Biochemist: The target is a CHC2 zinc finger protein, possibly one domain of it: MKADFELVKQKIRIEDIANYLLGEDVRGMYKFPQERTASIKIYSKTQSFFDYGRGTGGDAICLWAYIRQVDAWTALNEIKALYGFTDKPNKVNIRQKIRQQEQDRQAAKRAEEKRKEQWRNKVNSLKAELTIYENLLASEHIPPLSWVWCECKNQKQIVEYRLDWLCGICD

The starting design is a 73-residue minibinder: MKKMLRKVRKIIERAKDSDDAEFTVKKALRKLAKFLIEHGDYNSPEGKQFVLEVAVEINEFFEEYEKRKEEEE

Computed backbone of the complex, before any changes:
């Protein structure tokens, strides 16, 4: 009912609304969408804004309505949907976004470490394979032009090419 | 090592009846190479001797295989 306006005003910060809708400020001023001049000032103590370019101001709900070009009731409902408001609204959506961003960063770090480990394992495996072929090619018991000799020669060239590629020597 | 040599010999026996003996033997060699690399035996005296014994048996197989093909022609 009418208490929804008061509940939303108590539970949200106008800075969070401004940052969500407009991005980062420039020296304490925000830009209206698609304008190049920052003219919107946020007042944290009073939880209000003023747009010096258009002479418009108000609270966080008014800021939302102003930027989104909707009436106050529509702005209230859009804010409630964003924050998941109930009788006891909380900052879960913002905290979830921050938590998700940290989870994504940690997952990317683990994926990079796994890729580096996979690379090292592949290089080491190819080096070991090369050693096996070189040992066979050096043996007096493996005649030149025998099936194994030819196969080792062929596979050695392939392994050497792959090692060069993995180590950044080839394109 | 003894189990792996028996396994290689079984694969060679299967290759005698295969239309693509080279593919069958190459597949078995890749499995053998992976095993030796994972266990670190490929550079020990025992590992080198094992690999050599396998290589000699494969050469003997293909010499006999080619001889048989020539007789069938």
């Amino acid at each position: 009912m009418k208490a929804d306006f008061e509940l939303v005003k108590q539970k949200i910060r106008i800075e969070d609304i401004a940052n969500y809708l407009l991005g980062e400020d420039v020296r304490g001023m925000y830009k209206f969408p698609q304008e190049r001049t920052a003219s919107i000032k946020i007042y944290s103590k009073t939880q209000s804004f003023f747009d010096y370019g258009r002479g418009t101001g108000g609270d966080a709900i008014c800021l939302w309505a102003y930027i989104r070009q909707v009436d106050a009731w529509t702005a209230l409902n859009e804010i409630k949907a964003l924050y998941g408001f109930t009788d006891k609204p909380n900052k879960v959506n913002i905290r979830q976004k921050i938590r998700q961003q940290e989870q994504d960063r940690q997952a990317a770090k683990r994926a990079e470490e796994k890729r580096k480990e996979q690379w090292r394992n592949k290089v080491n495996s190819l080096k070991a394979e090369l050693t096996i072929y070189e040992n066979l090619l050096a043996s007096e018991h493996i005649p030149p032009l025998s099936w194994v000799w030819c196969e080792c020669k062929n596979q050695k060239q392939i392994v050497e090419y792959r090692l060069d590629w993995l180590c950044g020597i080839c394109d | 090592m003894k189990k792996m040599l028996r396994k290689v010999r079984k694969i060679i026996e299967r290759a005698k009846d295969s239309d693509d003996a080279e593919f069958t033997v190459k597949k078995a060699l890749r499995k053998l190479a992976k095993f030796l690399i994972e266990h670190g035996d490929y550079n020990s005296p025992e590992g080198k001797q094992f690999v050599l014994e396998v290589a000699v048996e494969i050469n003997e197989f293909f010499e006999e295989y080619e001889k048989r093909k020539e007789e069938e022609e």

How does it sit?

Structural biologist: Its second and third helices lie against a largely helical patch of the target, whose residues are all numbered above 100; lower numbers are the binder's. Glu22, Lys26, Ile58 and Phe62 gather around the target's Trp147, while Asn59 hydrogen-bonds to Ser146 and the neighbouring backbone. Ile37 and the loop residue Tyr42 rest on Ala128 and Ile132. These structures and all the outcomes are computed, so experiments might show something different.

Biochemist: Tell me if phenylalanine in place of both Leu29 and Leu52, with tyrosine in place of Phe62, compromises binding.

Structural biologist: Yes, predicted binding is compromised. Leu29 only grazes Trp147, whereas Phe29 reaches a largely hydrophobic patch around Tyr133 and Leu136. Tyr62 stays on Trp147, but position 52 loses Ile142 and Lys26 loses its salt bridge to Glu151, which may outweigh the gain.

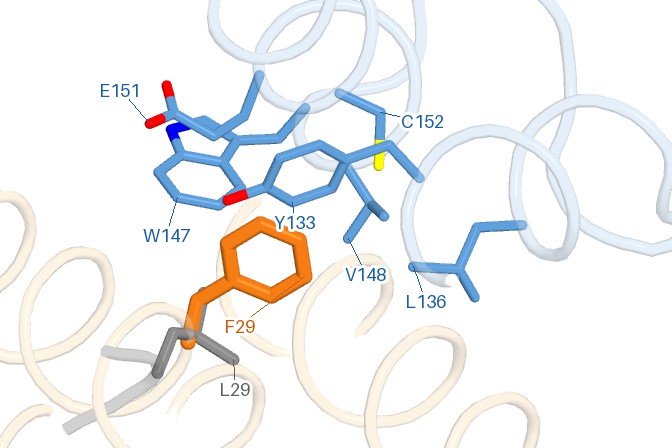
Phenylalanine (orange) in place of Leu29 (gray), with the target's Tyr133, Leu136 and Trp147 in blue. Here and below, any dashes link polar atoms that lie close in one sampled model; some don't hold up in repeat predictions, and the text doesn't count them.

Biochemist: Does glutamate in place of Ala55, with phenylalanine in place of Ile58, hurt binding?

Structural biologist: Yes, it is predicted to hurt badly. In the starting design, these third-helix residues cover Leu136, Trp147 and Val148 between them. The variant has no reliable placement, so I can only infer that charge or extra bulk fits that greasy surface poorly.

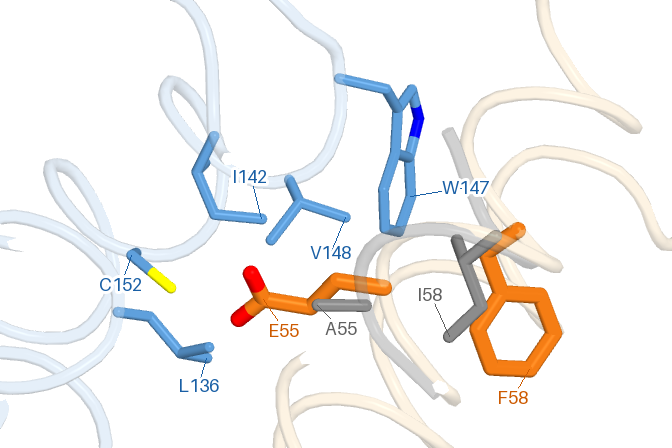
Glutamate in place of Ala55 and phenylalanine in place of Ile58, overlaid on the earlier pose near the target's Leu136, Trp147 and Val148.

Biochemist: What happens if we go with threonine in place of Ile37, methionine in place of Phe62 and tyrosine in place of Glu66?

Structural biologist: Nothing really; predicted binding is roughly unchanged. Thr37 keeps Ala128 and Glu129 but loses Ile132, Met62 holds Trp147, and Tyr66 joins it there. Gains and losses may cancel, and the starting design remains the running best.

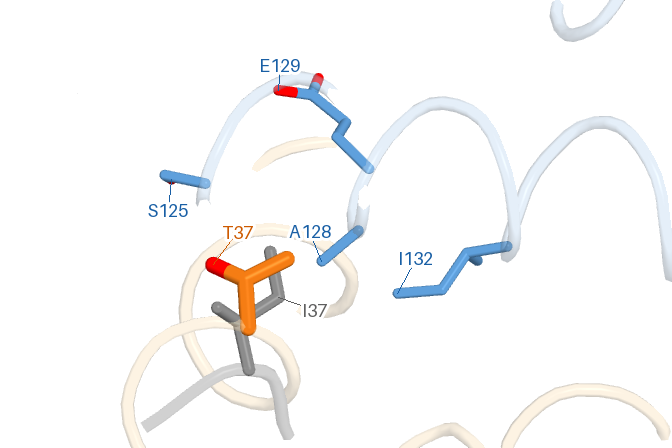
Threonine in place of Ile37, beside the target's Ala128, Glu129 and Ile132.

Biochemist: With isoleucine in place of Val51, leucine in place of Ala55 and valine in place of Ile58, would binding suffer?

Structural biologist: Yes, modelled binding would suffer severely. The original residues fit against Leu136, Trp147 and Val148, but this variant finds no convincing pose. All three swaps remain hydrophobic, which suggests that shape matters here too.

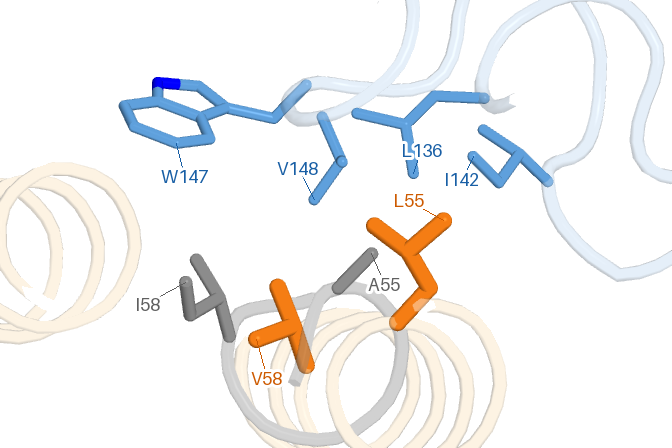
Leucine in place of Ala55 and valine in place of Ile58, near the target's Leu136, Trp147 and Val148.

Biochemist: Tell me if leucine in place of Glu22, with threonine in place of Tyr42, compromises binding.

Structural biologist: Yes, it is expected to weaken. Leu22 still meets Trp147, but where Tyr42 spans Ala128, Thr131 and Ile132, threonine reaches only Ile132. Losing the broad ring is the likelier cause.

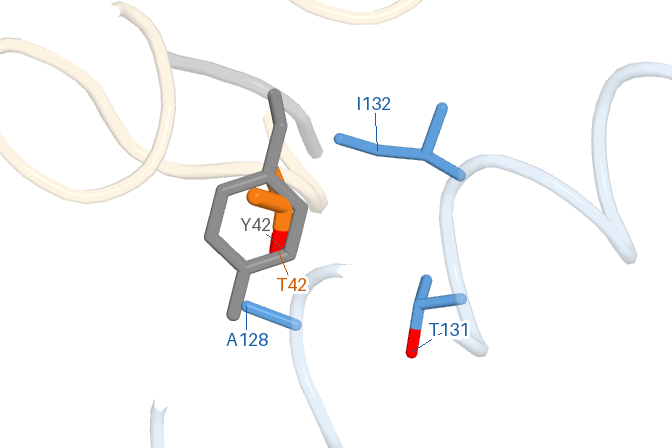
Threonine in place of Tyr42, beside the target's Ala128, Thr131 and Ile132.

Biochemist: Does phenylalanine in place of Leu29, with valine in place of Ala33, hurt binding?

Structural biologist: No, it is predicted to help, and this becomes the running best. On the second helix, Phe29 again reaches Tyr133, Leu136, Glu151 and Cys152. Val33 meets Glu129, Ile132 and Tyr133, where alanine has no steady contact. Both plausibly fill spare room, though neither can take sole credit.

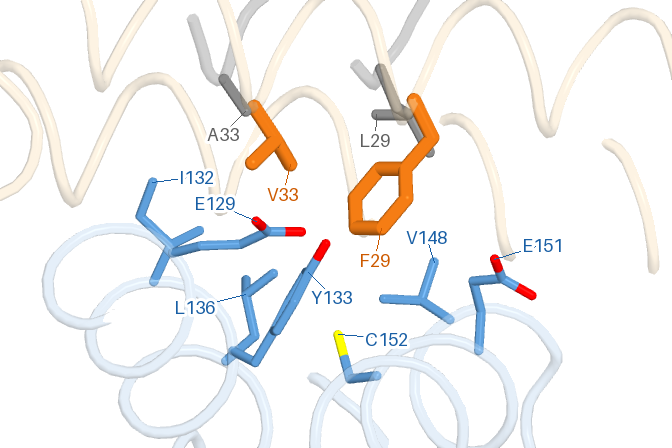
Phenylalanine in place of Leu29 and valine in place of Ala33, near the target's Ile132, Tyr133 and Leu136.

Biochemist: What happens with histidine in place of Val25, lysine in place of Tyr42 and leucine in place of Phe62?

Structural biologist: Computed binding gets weaker than the running best's. Position 25 makes no lasting contact either way, and Leu62 keeps Trp147. Lys42 retains only Ala128, again suggesting that the ring matters, although Glu22 also loses its hold on Trp147.

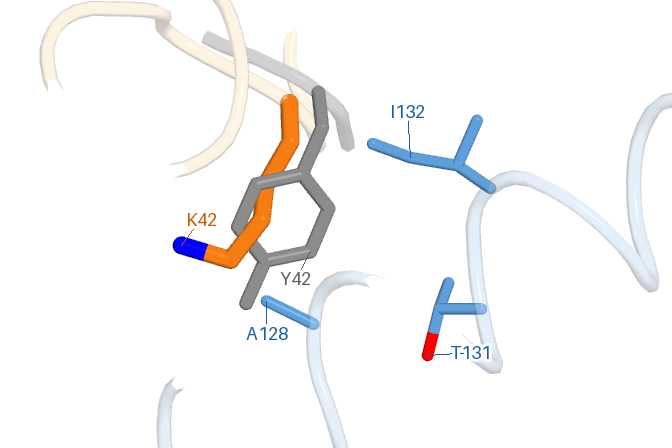
Lysine in place of Tyr42, beside the target's Ala128, Thr131 and Ile132.

Biochemist: With isoleucine in place of Leu36 and aspartate in place of Asn59, would binding suffer?

Structural biologist: No, it is predicted to hold steady, and neither swap is kept. Position 36 eases away from Ile132. Asp59 preserves the hydrogen bonds to Ser146 and the backbone of Trp147 and Val148, probably because it offers an acceptor oxygen at the same reach as asparagine.

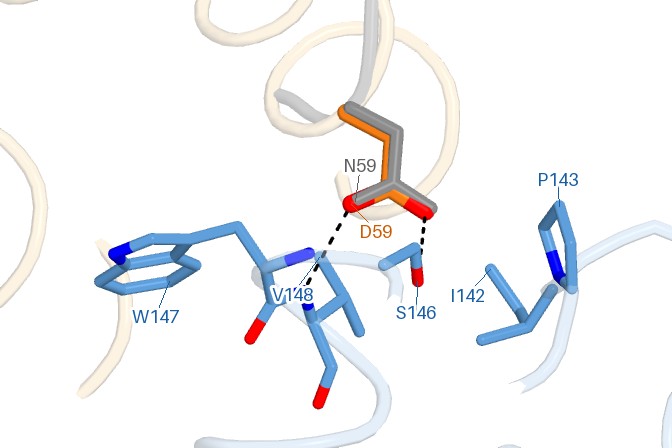
Aspartate in place of Asn59, beside the target's Ser146, Trp147 and Val148.

Biochemist: Tell me if phenylalanine in place of Ile37, serine in place of Asn43 and glutamate in place of Ala55 compromise binding.

Structural biologist: Yes, heavily, in the prediction. In the running best, Ile37 lies on Ser125, Ala128 and Glu129, Asn43 skims Thr131 and Asn135, and Ala55 meets Val148. The variant cannot be placed with confidence. Glu55 is again a suspect, since burying a charge is costly.

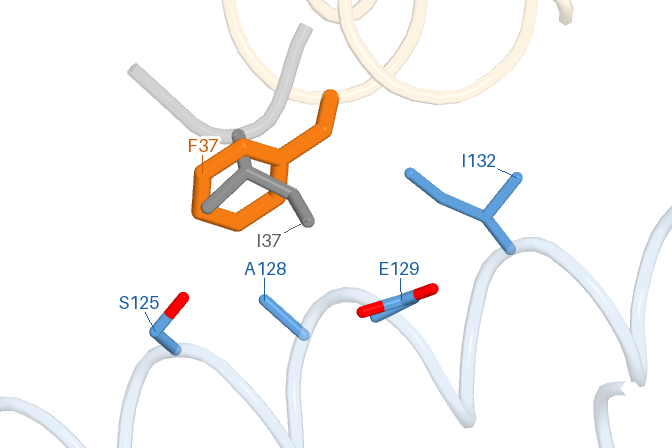
Phenylalanine in place of Ile37, near the target's Ser125, Ala128 and Glu129.

Biochemist: Do leucine in place of Phe29, lysine in place of Arg30 and methionine in place of Phe62 hurt binding?

Structural biologist: No, modelled binding is essentially unchanged, so the running best stands. Met62 keeps Trp147, but Leu29 retains only Glu151, and Lys30 loses arginine's salt bridge to Glu129 and hydrogen bond to Tyr133. The contacts don't explain this tolerance, which cautions against crediting Phe29 alone for the earlier gain.

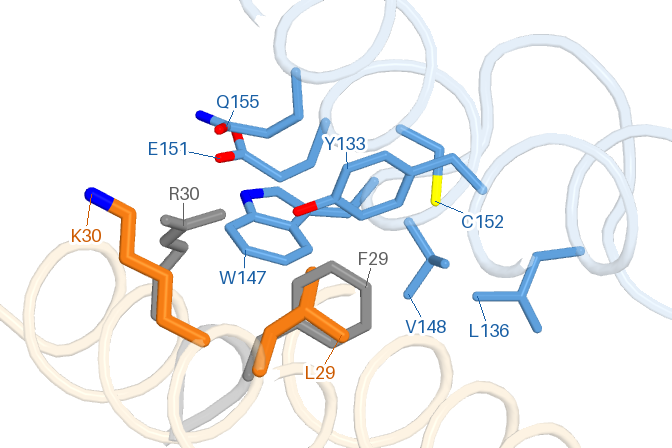
Leucine in place of Phe29 and lysine in place of Arg30, near the target's Tyr133, Leu136 and Glu151.

Biochemist: What happens if we go with alanine in place of each of Val25, Val51 and Leu52?

Structural biologist: Predicted binding improves, making this the running best. Ala25 gains contact with Trp147, while positions 51 and 52 now only brush Leu136, His141 and Ile142. Meanwhile Val56 reaches His141 and Asn43 hydrogen-bonds to Asn135. Smaller side chains may let the helices settle better, even though Lys26 loses its salt bridge.

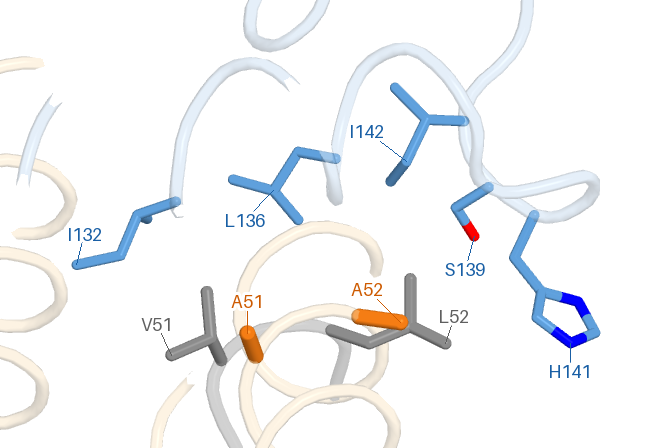
Alanine in place of Val51 and Leu52, near the target's Leu136, His141 and Ile142.

Biochemist: With arginine in place of Lys7, leucine in place of Ile12 and methionine in place of Phe62, would binding suffer?

Structural biologist: No, computed binding would hold steady, and the running best stays. Positions 7 and 12, on the first helix, have no steady target contact before or after. Methionine, flexible and hydrophobic, takes over the ring's contact with Trp147.

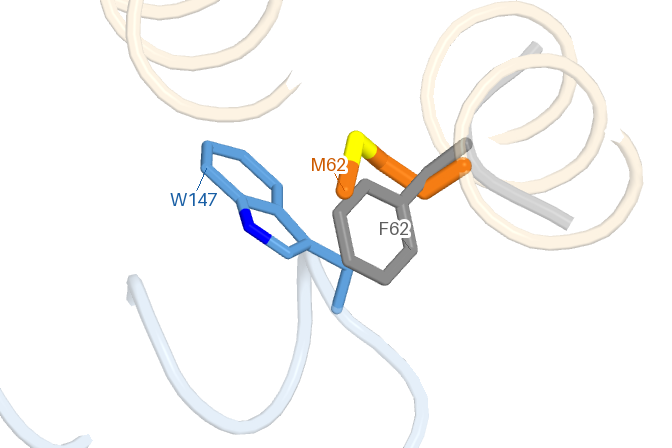
Methionine in place of Phe62, beside the target's Trp147.

Biochemist: Tell me if glycine in place of Ala25, tyrosine in place of Ile37 and lysine in place of Ala52 compromise binding.

Structural biologist: Yes, the predicted loss is large. Gly25 nearly loses Trp147, position 37 shifts from Glu129 and Ile132 to Ser125 and Ala128, and Lys52 leans on His141 while Val56 leaves it. The two larger side chains may disturb how the helices sit.

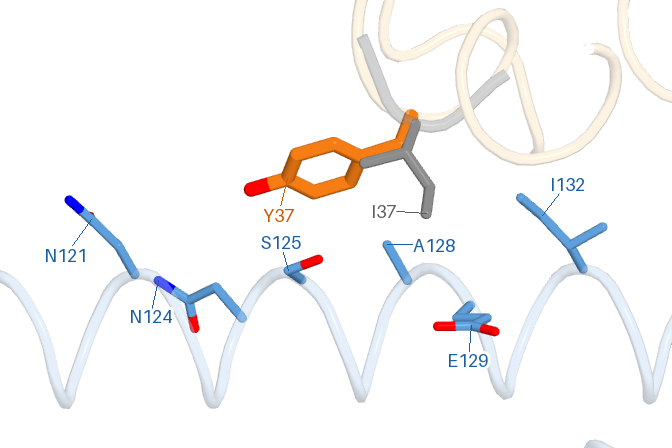
Tyrosine in place of Ile37, near the target's Ser125, Ala128 and Ile132.

Biochemist: Do valine in place of Lys26, arginine in place of Ile37 and tryptophan in place of Ala55 hurt binding?

Structural biologist: Yes, modelled binding falls sharply. In the running best, Lys26 touches Trp147, Ile37 touches Glu129 and Ile132, and Ala55 touches Val148. No trustworthy pose emerges for the variant, but tryptophan plausibly overfills the space alanine occupies.

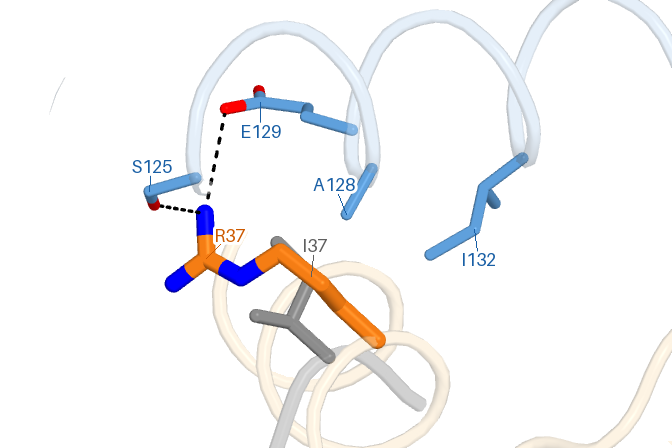
Arginine in place of Ile37, near the target's Glu129 and Ile132.

Biochemist: What happens with leucine in place of Lys26 and glycine in place of Ile37?

Structural biologist: Binding is expected to weaken. Position 26 trades Trp147 for Glu151, and Trp147 also loses Ala25 and its hydrogen bond with Glu22. Gly37 gives up Glu129 and scarcely reaches Ile132, and glycine may loosen the helix as well.

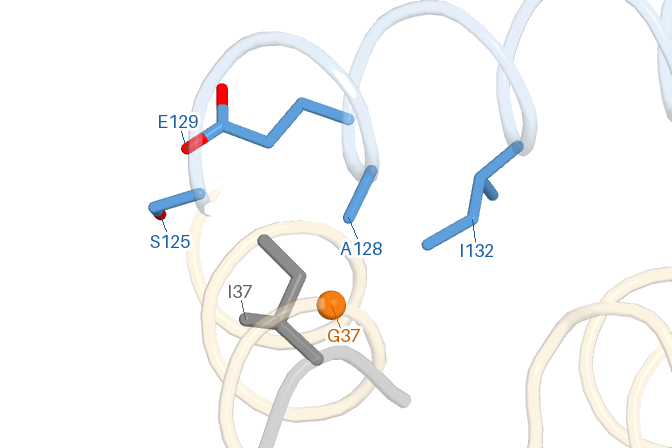
Glycine in place of Ile37, near the target's Ala128, Glu129 and Ile132.

Biochemist: Which design comes out best overall?

Structural biologist: The one carrying Phe29 and Val33 together with Ala25, Ala51 and Ala52. Its modelled interface is confident, and it is predicted to bind far better than the start: MKKMLRKVRKIIERAKDSDDAEFTAKKAFRKLVKFLIEHGDYNSPEGKQFAAEVAVEINEFFEEYEKRKEEEE

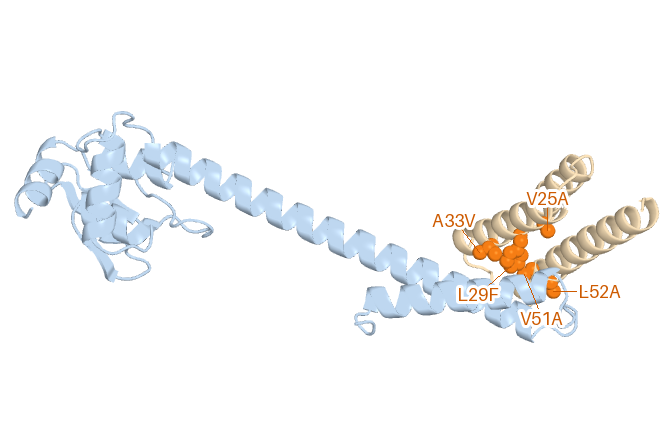
The final complex, with the target pale blue, the binder pale orange and side chains that differ from the start as orange spheres.

Biochemist: So what does this target want from a binder?

Structural biologist: The predictions favor surrounding the target's Trp147 with binder positions 22, 25, 26, 29, 58 and 62, with phenylalanine or methionine at 62 and asparagine or aspartate at 59 to hydrogen-bond to the backbone. Along the target's Ala128 to Leu136 stretch, they favor hydrophobic cover from Phe29 with Val33, a ring at 42 and a modest branched residue at 37. Alanines at 25, 51 and 52 do well as a set.

Most of this is inferred from combined swaps, but the predictions argue against glycine, arginine or aromatics at 37 and against giving up Tyr42. Above all, they favor keeping Ala55 small against the target's Val148, since every variant that enlarges it lacks a reliable pose.